Binder mutations at the surface of SulA

The target was the SOS cell division inhibitor SulA, from Gammaproteobacteria.

Target sequence: MPVQTDMLPVEELSQDLRASRSRISELHIPAANQMSRQLLLSGILRELNDNDDSRWACWIANTPVKSLLSESARKTGHHLLQVLARETREIAPLAIRALQSGRSHTVVVLLNRILADSEYHQLEMAARKGQADCLIIRIDS

Starting minibinder sequence: GFYEATVHIKNVRGTGVYEIDAEVDLEDEDGNFVKTAPLPVFFYADSDDDKPKDYEAEVEVWSDDLDQ

The two are predicted to dock like this:
Amino acid sequence: MPVQTDMLPVEELSQDLRASRSRISELHIPAANQMSRQLLLSGILRELNDNDDSRWACWIANTPVKSLLSESARKTGHHLLQVLARETREIAPLAIRALQSGRSHTVVVLLNRILADSEYHQLEMAARKGQADCLIIRIDS
Amino acid sequence: GFYEATVHIKNVRGTGVYEIDAEVDLEDEDGNFVKTAPLPVFFYADSDDDKPKDYEAEVEVWSDDLDQ
């Protein structure tokens, strides 16, 4: 069989273009199950720690991160920095600054509100400037 | 390991997000001082230009690089 010219399906090509254009990901966690919430958040932190980039993983929330984790997640050595916002309105500005600074490979934000389109735009620009990824976790109360 | 600190920032004027390089006094989970280490500290300030305020930034860090 001769070497085939690989032709990407239209949908696969479209997904590749979208993935290569955005550094922002979102995850919505419904409020119903606190145990599942803790497991999911702990799993995200473990994935952040598996990153080969030597820079920080930065976590921005208005609730201390350790209160959201299982005991086992608390004991693993990682390169994680928490930024504690006093008010929800501070989270997006803090995330924009942390992303553009270039000191973190990933910035995770924990919110209980939907961000405005202008905030998404600012996060994307900051992420591109800092060569970082942003994960937005929206948790319903 | 896991470390905690409170960083005090004095005489901040203006509104915005600041990033400083600070020598941070890290404590273990029992509150015992462990070491001083340089860390980036981010905080949001909401001060008037002519009325500076002091701020506290709470820092949590998990890092094997800090376990000396």

All structures and binding outcomes described here were predicted from models of the complex, and none was measured.

1. V17W in the binder, compared with the starting design, produced looser predicted binding. In strand 2, valine had rested against target P93, L94 and R97. Tryptophan reached target E90 but left P93, while binder E19 lost its salt bridge to target R97 and binder Y44 lost packing. The large ring probably crowded its neighbours. The starting design remained the incumbent.

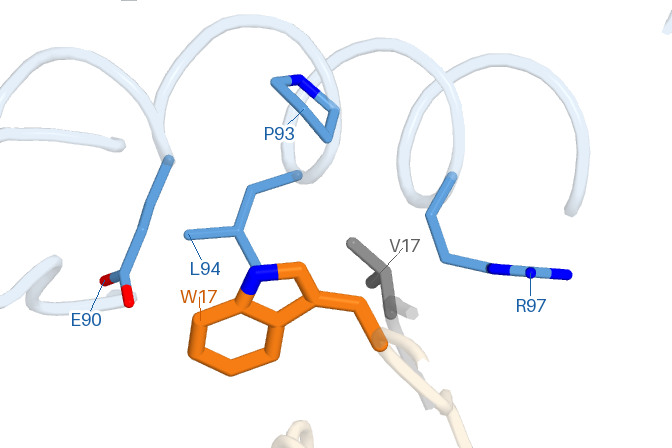
V17W with target E90, P93, L94 and R97, showing the old side chain in gray, the new in orange and target residues in blue. In every panel, a dashed line is a polar contact in that particular model; some don't hold up in repeat predictions, and the text doesn't count them.

2. What E4L+E19R+F43L did was reduce predicted binding sharply. The candidate could not be placed reliably on SulA, so its contacts were unknown. Binder E4 had paired with target K66, and E19 with target R97 and R103. An arginine facing two arginines suggested repulsion, although no single mutation could be blamed.

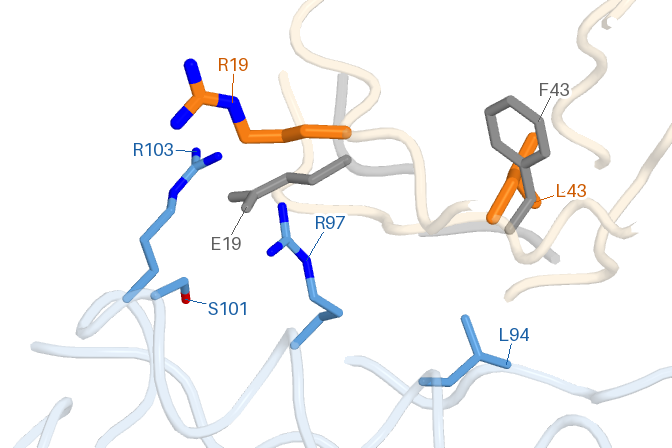
E19R and F43L with target L94, R97, S101 and R103.

3. The modelled interface of V17I+E58I+E60Y was likely far worse than the incumbent's. Binder I17 kept the valine's partners. In strand 4, I58 gained a backbone hydrogen bond to target L84, and Y60 exchanged target K66 for P64 and L84. Elsewhere, binder E4 lost its salt bridge and Y44 left target P93. The new contacts evidently did not offset the combined cost.

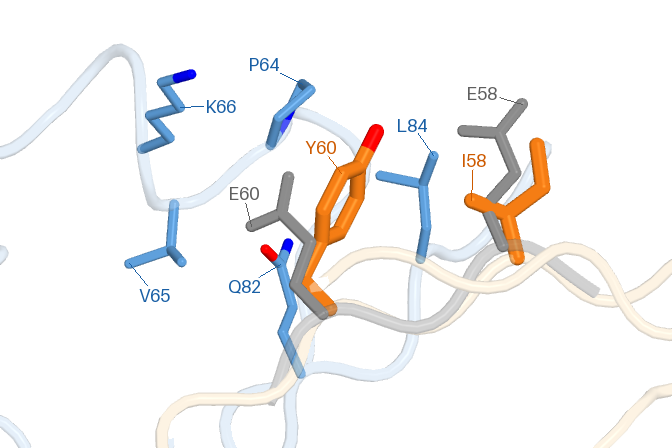
E60Y and E58I with target P64, V65, K66, Q82 and L84.

4. The verdict on E60S was improved predicted binding. Serine gave up the glutamate's packing against target K66 but still touched target Q82 and kept the backbone hydrogen bond to it. No added contact explained the gain; a short side chain may simply have fitted more easily where the two proteins' strands paired. This candidate became the incumbent.

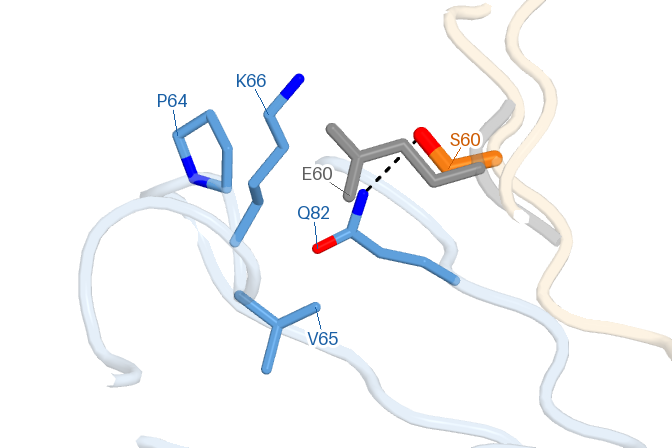
E60S with target P64, V65, K66 and Q82.

5. E19W, compared with the incumbent, produced looser modelled binding. The strand 2 glutamate had formed salt bridges with target R97 and R103 and a hydrogen bond with S101. Tryptophan lay against the same residues without those bonds, and binder E4 and D46 also lost their salt bridges. This basic patch appeared to value charge over bulk.

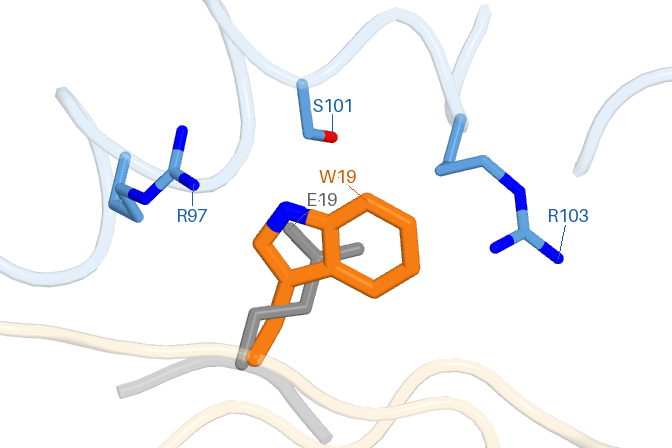
E19W with target R97, S101 and R103.

6. In essence, D64N left predicted binding as it was. The binder loop residue kept its backbone hydrogen bond to target H78, and the amide added another, while binder Y44 and Y55 lost touch with target R86. The negative charge seemed dispensable here. The mutation was not retained.

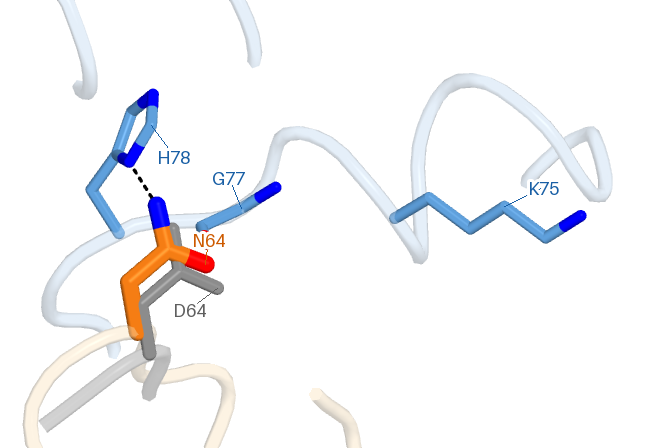
D64N with target K75, G77 and H78.

7. For P40G, the computed interface was likely much poorer than the incumbent's. The strand 3 proline had leaned on target R103, whereas glycine only grazed R103 and L81. Binder D64 also lost its backbone bond to target H78. Removing the ring plausibly cost both packing and rigidity, since glycine frees a backbone that proline restrains.

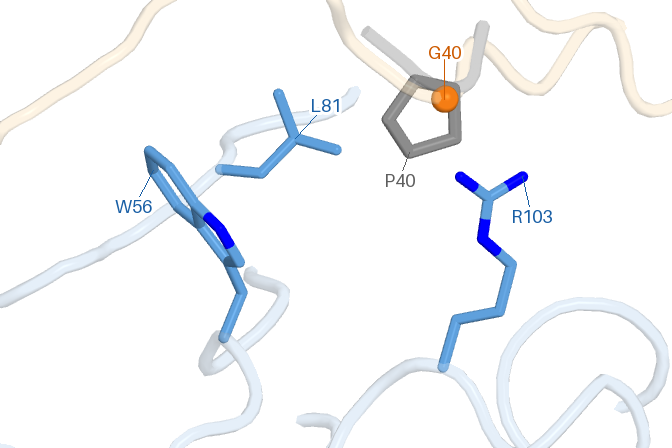
P40G with target W56, L81 and R103.

8. The verdict on D49P+S60E+D64N was reduced predicted binding. Binder loop position 49 had no lasting contact with SulA before or after, and positions 60 and 64 kept their backbone bonds to target Q82 and H78. The contacts did not explain the decline, though undoing the favorable E60S was a reasonable suspect.

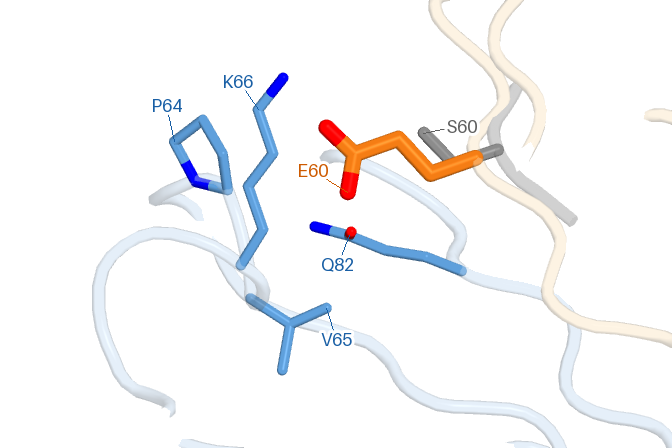
S60E with target P64, V65, K66 and Q82.

9. A37M+K51E+S63T, set against the incumbent, produced tighter predicted binding. Binder positions 37, in strand 3, and 51, in a loop, made no persistent target contact in either form. In strand 4, threonine brushed target W56 as well as the serine's neighbours, target H78 and H79. Several contacts disappeared, including the salt bridge from binder E4 to target K66, so the gain had no clear structural explanation. All three mutations passed into the new incumbent alongside E60S.

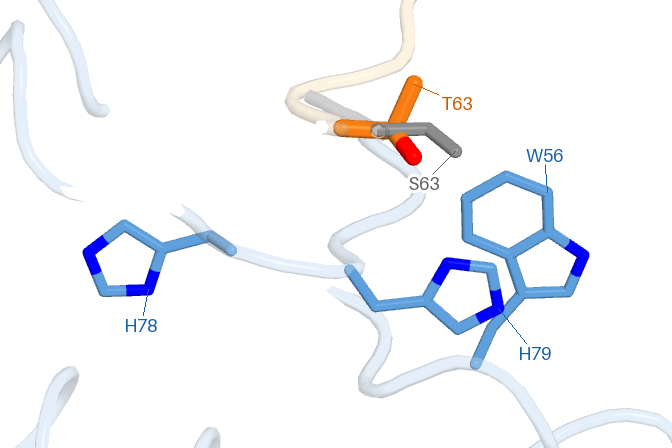
S63T with target W56, H78 and H79.

10. The effect of S60E+T63S+D64N was to reduce expected binding. Binder E60 preserved the hydrogen bonds to target Q82, S63 lost the faint contact with target W56, and N64 lacked the backbone bond to target H78. Two of the mutations reversed accepted changes, but their shares in the loss could not be separated.

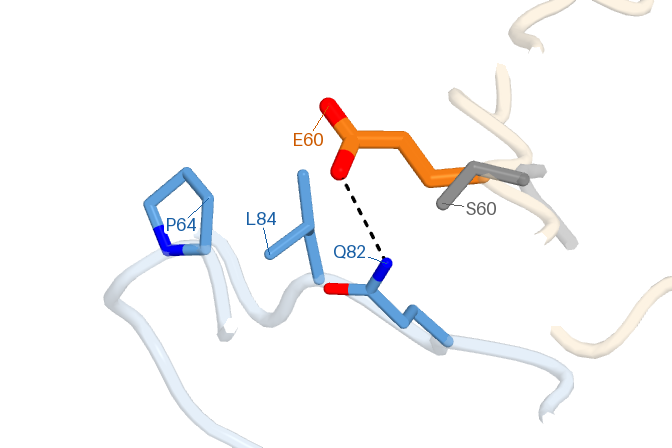
S60E with target P64, Q82 and L84.

11. With D64N alone, the modelled interface was likely about equal to the incumbent's. Aspartate had touched target G77 and bonded to the backbone of H78; asparagine merely skimmed H78, while binder W62 gained contact with target L45. The loop's hold seemed either unimportant or easily compensated. The incumbent stayed.

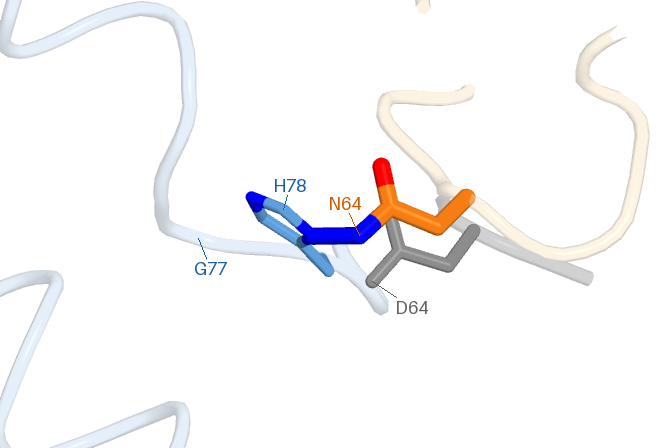
D64N with target G77 and H78.

12. The verdict on S60E alone was weaker predicted binding. Glutamate kept the backbone bond to target Q82 but replaced the serine's additional hydrogen bond with packing. Binder W62 lost its bond to the backbone of target R74, and binder D64 its bond to target H78. Together with candidate 4, this supported serine over glutamate in two different backgrounds.

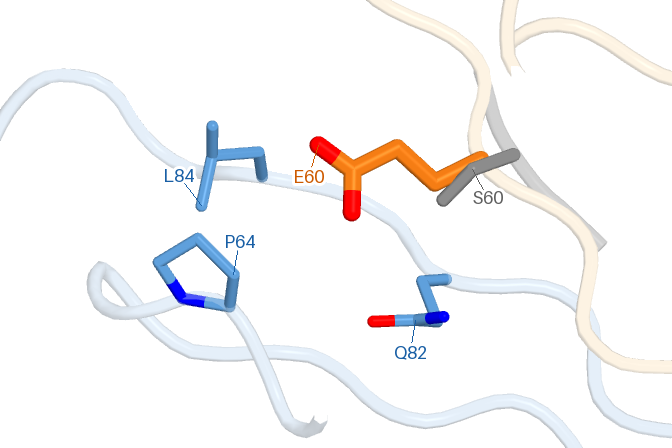
S60E with target P64, Q82 and L84.

13. F2M+F43L+D64M produced looser computed binding than the incumbent. In binder strand 1, M2 kept contact with target K66 and added Q82. Binder position 43 remained marginal to target L94, and M64 touched target G77 without the backbone bond to H78. Losing two aromatic rings may have disturbed the binder's own packing, but the cause was not isolated.

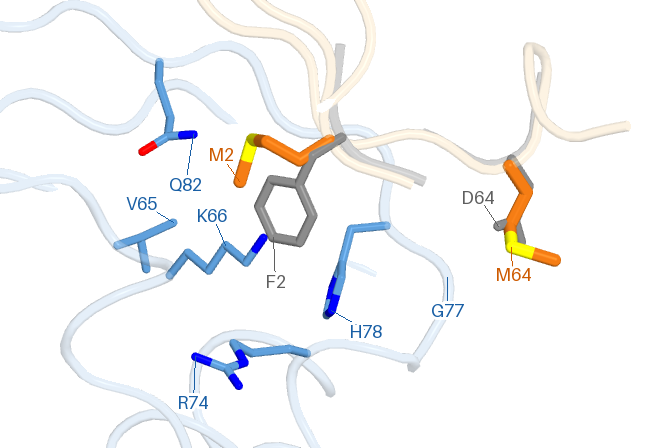
F2M and D64M with target V65, K66, R74, G77, H78 and Q82.

14. What E19D+F43M+D46W did was cut predicted binding severely. The shorter binder D19 still paired with target R97 but no longer reached R103 or S101. In strand 3, W46 forfeited the salt bridge to target R89, and binder Y44 lost its hydrogen bond to that arginine. Binder M43, like the phenylalanine, scarcely met target L94. Weakening two polar anchors together probably explained the decline.

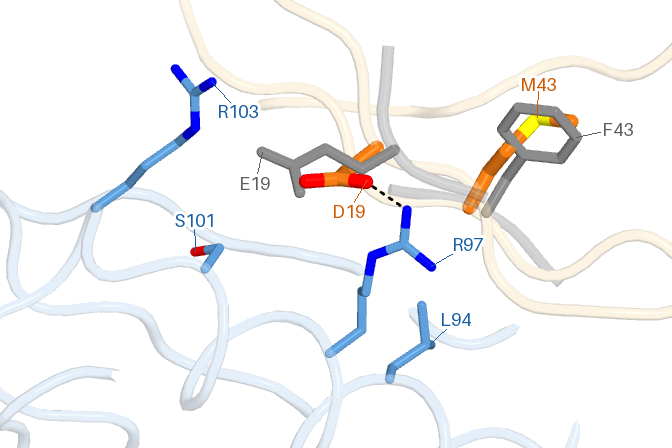
E19D and F43M with target L94, R97, S101 and R103.

15. The predicted interface of L39M was likely worse than the incumbent's. Both side chains, in binder strand 3, lay against target W56, so the contacts offered no explanation. Branched leucine may have matched the indole ring better than the more flexible methionine.

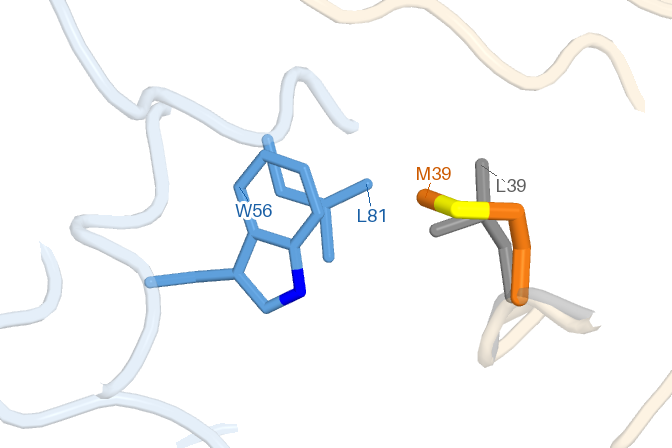
L39M with target W56 and L81.

16. The verdict on E29K was reduced binding in the model. The binder loop glutamate had formed a salt bridge with target K66, whereas lysine found no stable partner. Contacts also shifted along binder strand 4, but replacing an attractive pair with like charges was the simplest interpretation.

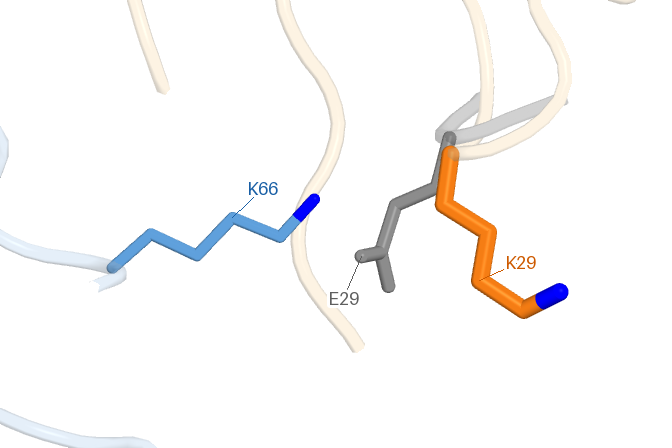
E29K with target K66.

17. V17I+F42L+S60Q, compared with the incumbent, produced far looser predicted binding. Binder I17 kept its contacts, but L42 in strand 3 held only target R97 and A98, losing V83 and S101. Binder Q60 traded a hydrogen bond to target Q82 for packing, and binder D46 lost its salt bridge to target R89. An underfilled site at binder position 42 and a longer side chain at 60 could both have contributed.

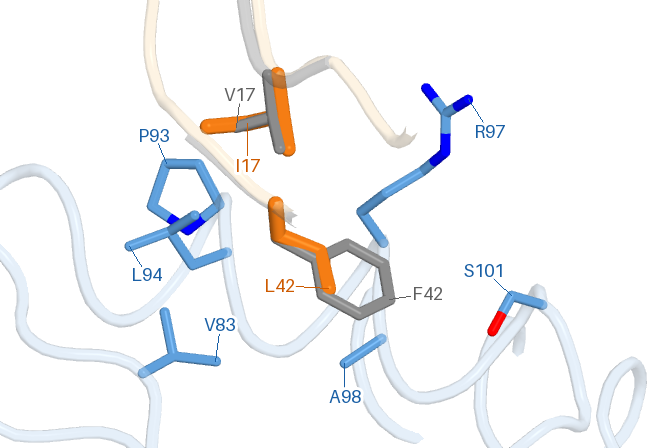
F42L and V17I with target V83, P93, L94, R97, A98 and S101.

18. D64A essentially left expected binding unchanged. Alanine made only glancing contact with target G77 and H78, without the aspartate's backbone bond, while binder P40 gained target L81. As with asparagine, the result suggested a tolerant loop position. The mutation was not carried forward.

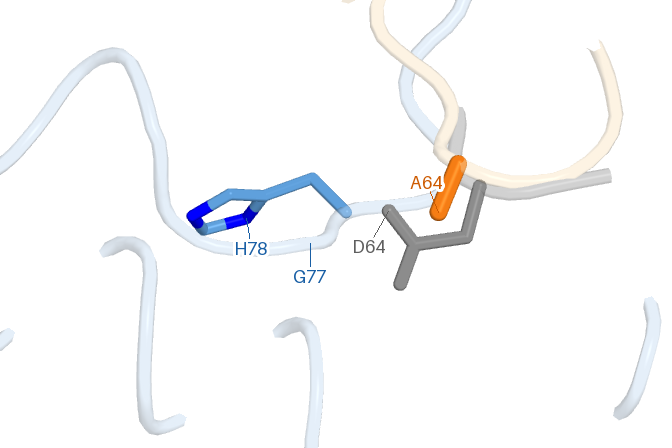
D64A with target G77 and H78.

The best design overall was candidate 9, which carried A37M+K51E+E60S+S63T. Its predicted binding was far better than that of the starting design, and its interface was modelled with confidence.

Final sequence: GFYEATVHIKNVRGTGVYEIDAEVDLEDEDGNFVKTMPLPVFFYADSDDDEPKDYEAEVSVWTDDLDQ

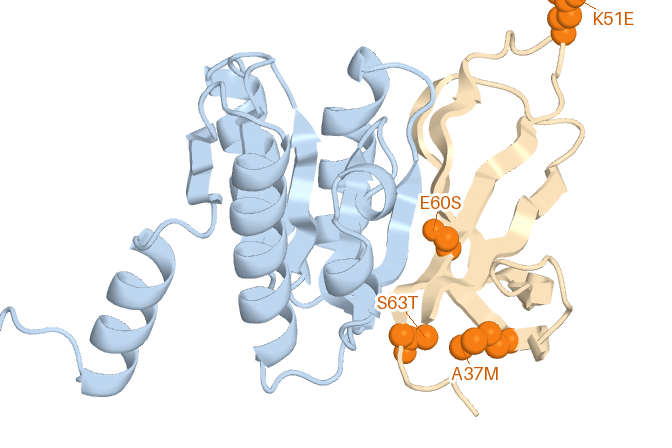
The final complex, with the target in pale blue, the binder in pale orange and side chains that differ from the start as orange spheres.

The predictions favored a binder whose strand 4 paired, backbone to backbone, with target H79, L80 and Q82. Along that strand, small polar serine was preferred at position 60; glutamate was worse, and tyrosine and glutamine appeared only in much poorer combinations. Binder V61 and W62 supplied hydrophobic packing, though neither was varied. Binder M37, E51 and T63 helped as a group, while position 64 tolerated asparagine or alanine.

The models also favored acidic residues opposite SulA's basic ones: binder E19 against target R97 and R103, binder E29 against target K66 and, on less direct evidence, binder D46 against target R89. Among the nonpolar contacts, they preferred compact V17, branched L39 and rigid P40 in the binder, and probably aromatic F42. The changes to avoid were removing or reversing those charges, placing tryptophan at 17 or 19, and introducing more flexible residues at 39 or 40.